Student: The target is a peptidase S24/S26A/S26B/S26C domain-containing protein: MLDSAASRVARGETVRFRPTGNSMVPLIRSRQLVTVAPVDKATLAVGDVVLARVAGTVYLHKVTAIAGERVQIGNNRGRINGWTSRDRIFGRCVEVDEAPFTNPGAR

The starting binder is a nanobody: EVQLVESGGGLVQPGGSLRLSCVGSGRVFKALAMGWYRQAPGQEPEFLARIRYLGSTEYADSVKGRFTISRDLAKSTVYLQMDYLKPEDTAVYYCNAYFLSGNRNAWGQGTQVTVSS

The two are predicted to dock like this:
């Protein structure tokens, strides 16, 4: 449950879990193991994948825009969830299990 | 925005050791993983080792036990210690940083390692 993960990360825990759904493909595939760590909110940037609350709902989605204290959250399929405040950004995705996500090398 | 610079390559005899360094700049601190690949002429790039954001490591079977990846976070530097080198290890060695956003990889320019009698 994303709400439980959000509470734990907000308390300073690093959490690992397997989110479901396809809203973040190909960055994160359904049931791929992810690691979310507490984030220094001053370091947030567009493109970060974050655990955030937008209008009462917790998402593991990406930062699509930043304007001062306001942060816009959206999925990787073009849907915008909305704007929220920096203090509603609980953590940043810092690892994704590479076993189901194949990276054949860049060269 | 991220630049990676490898150093430490050179000529070494079979059985010898080398330590490669990769200094990162810019937003390298956001990388989910940093690691090493190598490419010999006419071959596909080969994954060797990676160290993930939280410190866990992974090695290709071909180098496990001989190569060790490590890092110094204060210097934004990743290392590859290579021991018991064989002629088959001759290649250009590349440092890599992987970023989740956009499935992006940053690569260094490469450093030549030659293992020859």
């Amino acid at each position: 449950m994303l709400d439980s993960a959000a509470s734990r990360v907000a308390r300073g825990e690093t959490v690992r879990f397997r989110p479901t759904g396809n809203s973040m493909v190909p960055l994160i595939r359904s049931r791929q193991l992810v690691t979310v760590a507490p984030v220094d909110k001053a370091t947030l940037a567009v493109g970060d994948v974050v655990l955030a609350r937008v209008a009462g709902t917790v998402y593991l989605h990406k930062v699509t825009a930043i304007a001062g204290e306001r942060v816009q959250i959206g999925n990787n399929r073009g849907r915008i969830n909305g704007w929220t405040s920096r203090d509603r950004i609980f953590g940043r995705c810092v690892e994704v299990d590479e076993a189901p996500f194949t990276n054949p090398g860049a060269r | 925005e991220v630049q990676l610079v490898e150093s430490g390559g050179g000529l070494v005899q079979p059985g010898g050791s080398l330590r490669l360094s990769c200094v990162g700049s810019g937003r390298v601190f956001k990388a989910l993983a940093m690691g090493w690949y190598r490419q010999a002429p006419g071959q596909e790039p080969e994954f060797l080792a990676r160290i993930r954001y939280l410190g866990s490591t992974e090695y290709a079977d071909s180098v496990k036990g001989r190569f060790t990846i490590s890092r110094d976070l204060a210097k934004s530097t990743v290392y590859l210690q290579m021991d018991y080198l064989k002629p088959e290890d001759t290649a250009v060695y590349y440092c890599n940083a992987y970023f989740l956003s956009g499935n992006r990889n940053a690569w260094g320019q490469g450093t030549q390692v030659t293992v020859s009698s």

How does it sit?

Tutor: All structures and binding effects here are computed predictions, with no experimental measurements behind them. Numbering runs sequentially along each chain, without an antibody scheme.

The binder's Leu32 in CDR1 and Tyr53 and Leu54 in CDR2 lie along the target strand spanning Val94 to Val96. Leu100 in CDR3 meets a neighboring hydrophobic patch, while Lys30 and Arg50 form salt bridges with the target's Asp48 and Glu98, respectively.

Student: What does the binder mutation Asn103His do?

Tutor: Asn103 in CDR3 only grazes the target's Pro26 and Leu27. Histidine is predicted to be damaging, and the variant has no reliable pose. So light a contact does not explain why.

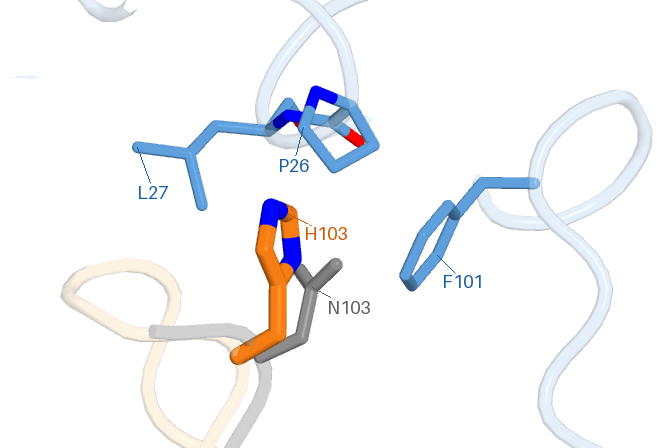
Asn103His near target Pro26, Leu27 and Phe101, with the old side chain gray, the new one orange and target residues blue. The close-ups each come from a single predicted structure, whose polar contacts are dashed; some don't hold up in repeat predictions, and the text doesn't count them.

Student: And Tyr53Met?

Tutor: Tyr53 rests against the target's Val94. The calculation disfavors methionine and cannot place the binder with confidence. A flexible chain may cover that valine less well than a flat ring.

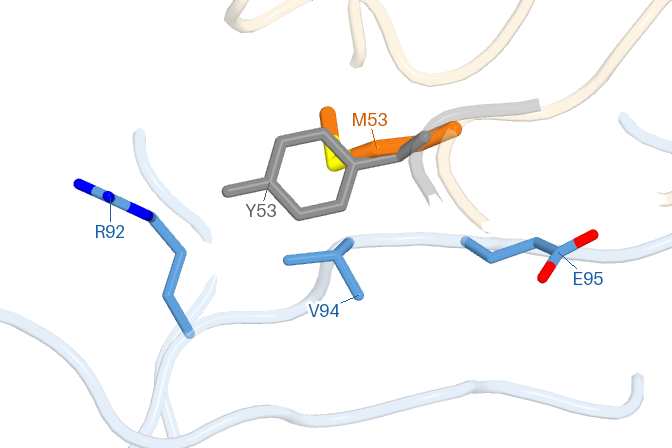
Tyr53Met beside target Arg92, Val94 and Glu95.

Student: What about Leu32Gly?

Tutor: Leu32 lies across the target's Val94, Glu95 and Val96. This mutation is predicted to be harmful, leaving the pose uncertain. Glycine removes the side chain, probably opening a gap and loosening the loop.

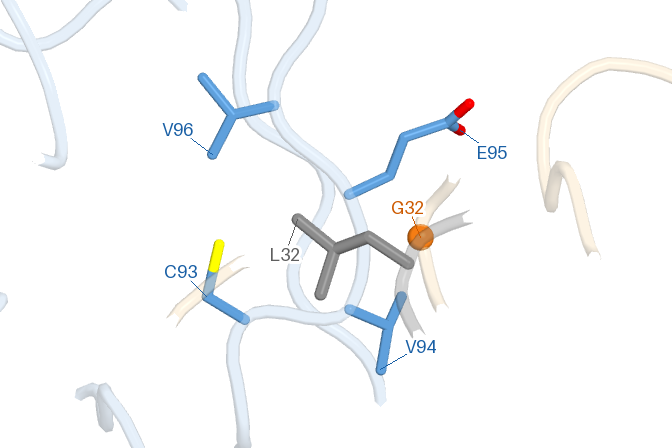
Leu32Gly against the target strand from Cys93 to Val96.

Student: How do Tyr53Asn and Ser101Ala fare together?

Tutor: Tyr53 covers the target's Val94, and Ser101 in CDR3 touches its Gly47. The pair is disfavored, with no dependable pose. Losing the ring could again matter, but so could losing serine's hydroxyl.

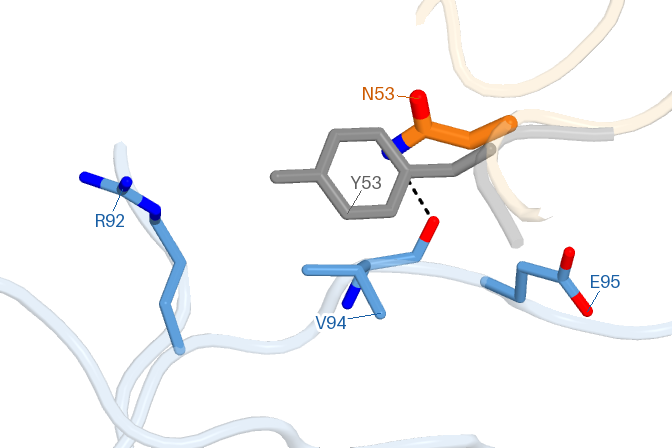
Tyr53Asn, from the paired variant, near target Arg92, Val94 and Glu95.

Student: And Leu100Phe with Ser101Asn?

Tutor: Leu100 nestles among the target's Leu27, Ile28, Val49, Cys93 and Val96, with Ser101 alongside on Gly47. Together the mutations are predicted to be damaging, and no clear binding mode emerges. Both enlarge a side chain, so crowding is plausible, though neither can be singled out.

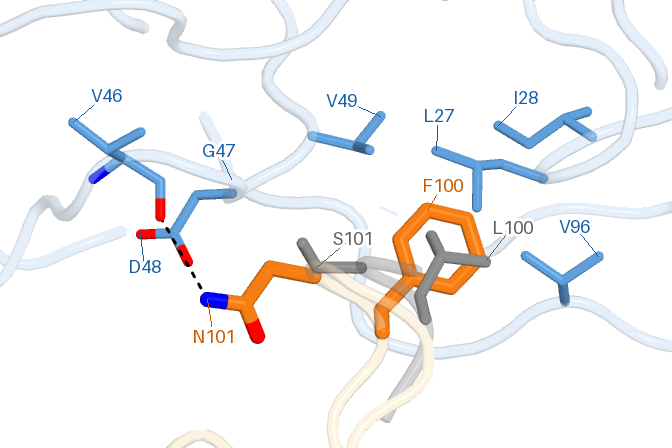
Leu100Phe and Ser101Asn near target Leu27, Ile28, Gly47, Val49 and Val96.

Student: What happens with Leu54Met?

Tutor: Leu54 contacts the target's Val94 and Glu95, and its backbone hydrogen-bonds to Glu95. Methionine is disfavored by the calculation, and the placement becomes doubtful. It has the same backbone groups, so leucine's branched shape may be what matters. The starting sequence remains the best design so far.

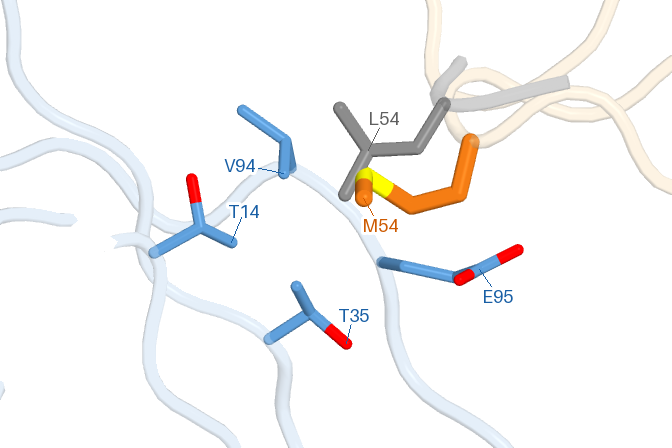
Leu54Met near target Thr14, Thr35, Val94 and Glu95.

Student: And Lys30Ser?

Tutor: Lys30 pairs with the target's Asp48 and hydrogen-bonds to the backbone of Thr43, but sits near the positive Arg92. Serine is predicted to be advantageous, making this the best design so far.

Ser30 forms a backbone hydrogen bond with Arg92. The binder's Arg27 takes over the Thr43 and Asp48 interactions and also leans on the target's Ala45, while Leu54 loses touch with Val94. The likely benefit is that repulsion eases while a neighbor preserves the salt bridge.

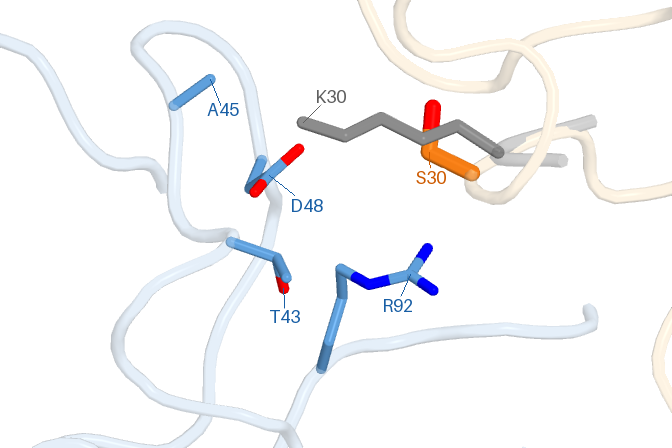
Lys30Ser among target Thr43, Ala45, Asp48 and Arg92.

Student: With Ser30 carried forward, what does Leu100Lys do?

Tutor: Leu100 now sits against the target's Leu27, Val49, Cys93 and Val96. Lysine is predicted to be very harmful, and no trustworthy pose results. It would probably bury a charge among nonpolar groups, with nothing to compensate for lost hydration.

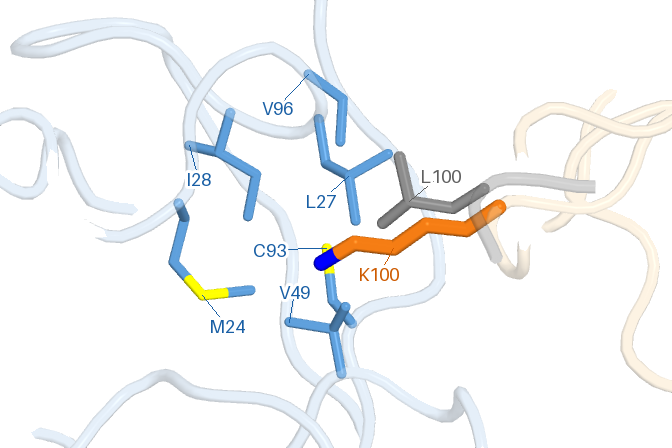
Leu100Lys near target Leu27, Ile28, Val49, Cys93 and Val96.

Student: What about Leu54Glu?

Tutor: Leu54 still has its packing and backbone hydrogen bond with the target's Glu95. The calculation strongly disfavors glutamate and finds no convincing arrangement. Two neighboring carboxylates would be expected to repel.

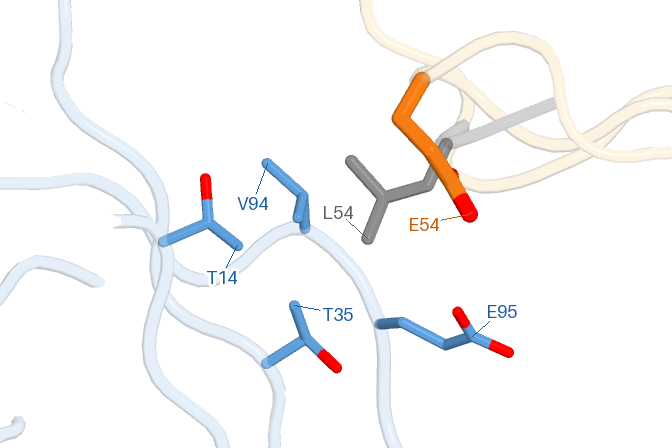
Leu54Glu near target Thr14, Thr35, Val94 and Glu95.

Student: And Arg27Lys?

Tutor: Arg27 in CDR1 holds the target's Asp48, Ala45 and Thr43 backbone. Lysine is predicted to be damaging, with an unresolved pose. The charge is unchanged, so arginine's broad guanidinium group may be better at reaching several partners at once.

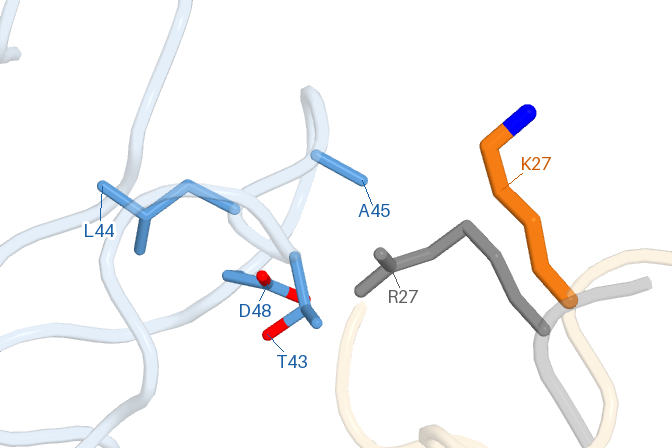
Arg27Lys beside target Thr43, Leu44, Ala45 and Asp48.

Student: How does Leu54Asp compare?

Tutor: It replaces the same leucine lying on the target's Glu95, and is predicted to be severely harmful. Again the binder cannot be placed reliably. Both acids cost more than methionine did in its own comparison, suggesting a charge penalty on top of lost shape.

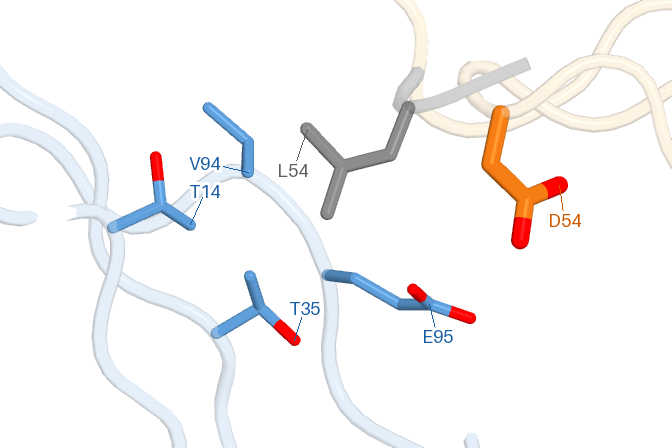
Leu54Asp near target Thr14, Thr35, Val94 and Glu95.

Student: What about Tyr98Phe with Asn105Tyr?

Tutor: Both are in CDR3. At this stage Tyr98 contacts the target's Ala99 and Phe101, and Asn105 touches and hydrogen-bonds to its Thr102. The pair is strongly favored by the calculation and becomes the best design so far.

Phe98 keeps the same partners. Tyr105 lies against the target's Phe101 and hydrogen-bonds to the backbone of Pro100 and Phe101. The binder's Arg52 leaves Phe101 and gains salt bridges to Glu95 and Asp97, while its Asn103 settles on the target's Leu27. Aromatic packing and charge pairing could both contribute, but the credit cannot be divided between the mutations.

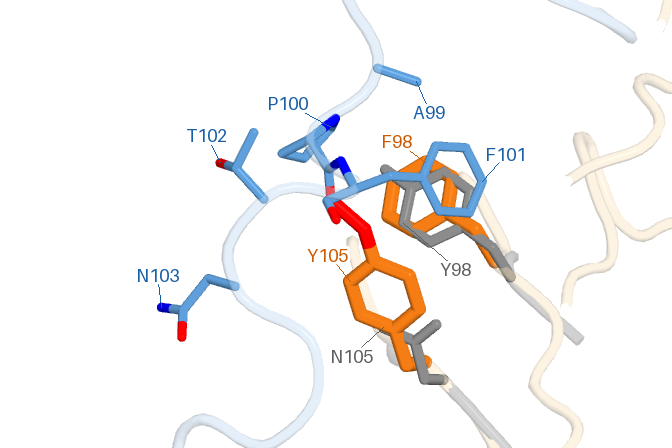
Tyr98Phe and Asn105Tyr beside the target stretch from Ala99 to Asn103.

Student: Building on that, how do Ala33Pro and Phe98Tyr fare?

Tutor: Ala33 in CDR1 touches the target's Phe101, and Phe98 touches both Ala99 and Phe101. This variant is predicted to be highly damaging and lacks a credible pose. Proline could distort the backbone next to the binder's Leu32, but the restored tyrosine may share the blame.

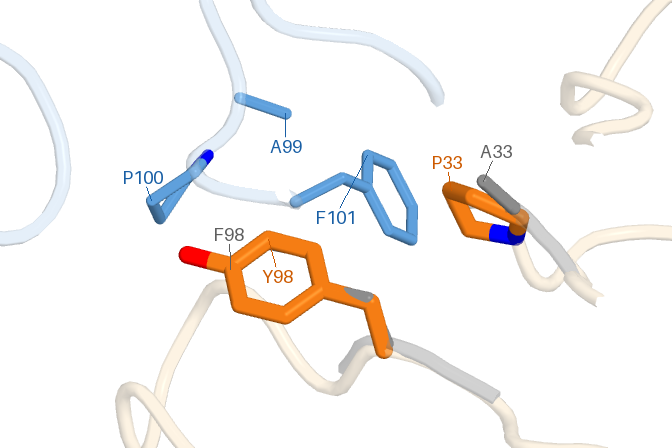
Ala33Pro and Phe98Tyr near target Ala99, Pro100 and Phe101.

Student: And Ser30His?

Tutor: Ser30 by now only brushes the target's Arg92. The calculation disfavors histidine, so serine stays.

His30 does hydrogen-bond to Asp48 and rest on Arg92. The binder also gains hydrogen bonds from Arg52 to the target's Val96 backbone and from Tyr53 to Arg92, while its Phe29 comes away from Thr43. These contacts do not readily explain the result, and show that added bonds need not improve a design.

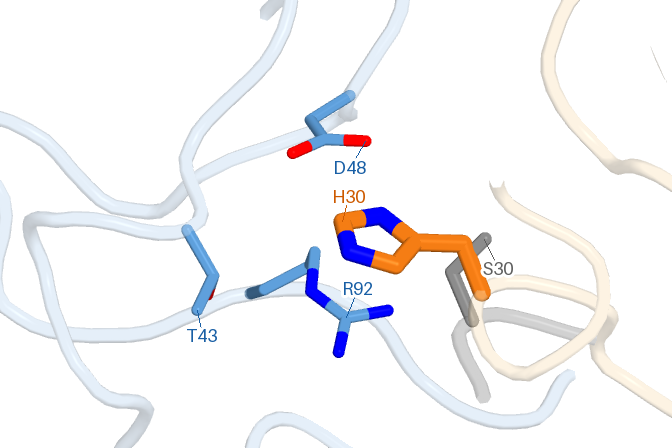
Ser30His among target Thr43, Asp48 and Arg92.

Student: What does Glu58Lys do?

Tutor: Glu58 in CDR2 began near the target's Glu98 but now has no persistent partner. Lysine is predicted to be helpful, giving the best design so far.

Lys58 has no lasting contact either. The pose shifts, with the binder's Arg50 hydrogen-bonding to the backbone of the target's Arg107 and Phe98 packing against that arginine. A positive charge may suit this acidic neighborhood better, though any such effect is indirect.

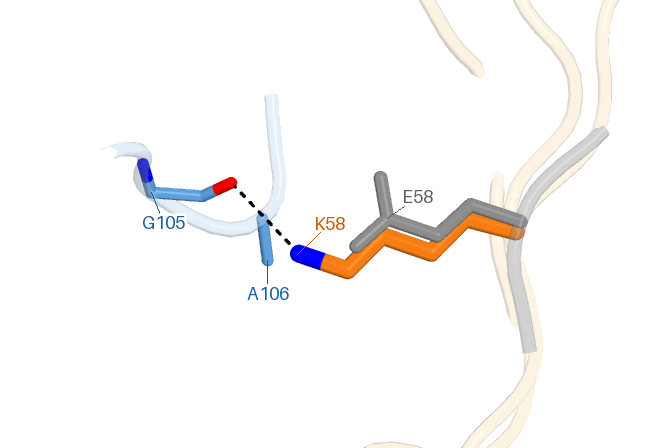
Glu58Lys with target Gly105 and Ala106.

Student: And Leu100Arg?

Tutor: Leu100 still occupies the target's patch of Leu27, Val49, Cys93 and Val96. Arginine is heavily disfavored by the calculation, with no well-defined pose. Like lysine, it probably brings a long, charged side chain where a compact hydrophobic one fits.

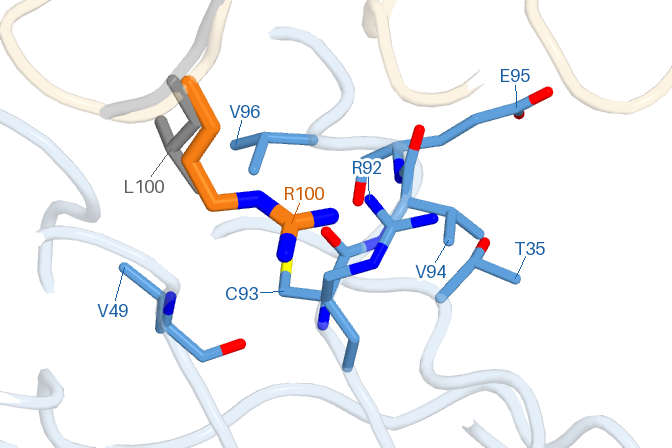
Leu100Arg near target Val49, Cys93, Val94 and Val96.

Student: Which design is best overall?

Tutor: The one carrying Lys30Ser, Glu58Lys, Tyr98Phe and Asn105Tyr. It is predicted to be far better than the start, with a confidently modelled interface: EVQLVESGGGLVQPGGSLRLSCVGSGRVFSALAMGWYRQAPGQEPEFLARIRYLGSTKYADSVKGRFTISRDLAKSTVYLQMDYLKPEDTAVYYCNAFFLSGNRYAWGQGTQVTVSS

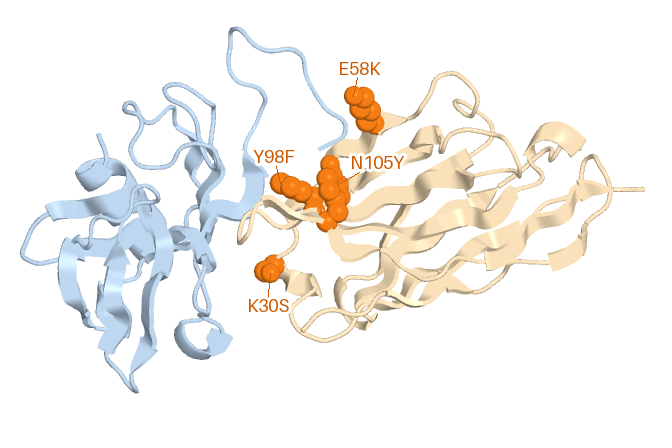
The final complex, with the target pale blue, the binder pale orange and side chains that differ from the start as orange spheres.

Student: So what does this target want from a binder?

Tutor: The predictions favor leucine at binder position 100, in the target's hydrophobic patch. Along the target's Val94 to Val96 strand, they favor Leu32, an aromatic Tyr53 and Leu54, with Arg52 pairing with the target's Glu95 and Asp97. Near the target's Asp48 and Arg92, they prefer Arg27 for the salt bridge and a small, neutral Ser30.

They also favor Lys58, and Phe98 with Tyr105 as a pair, although neither Lys58 nor Tyr105 has a steady contact in the final pose. There the binder's Ala33, Arg50, Arg52 and Phe98 gather around the target's Arg107.

They argue most strongly against positive charge at binder position 100, acids at 54, and Pro33 combined with Tyr98. Removing the side chain at 32 or introducing histidine at 30 or 103 is also disfavored, as are even the mild-looking Leu54Met and Arg27Lys.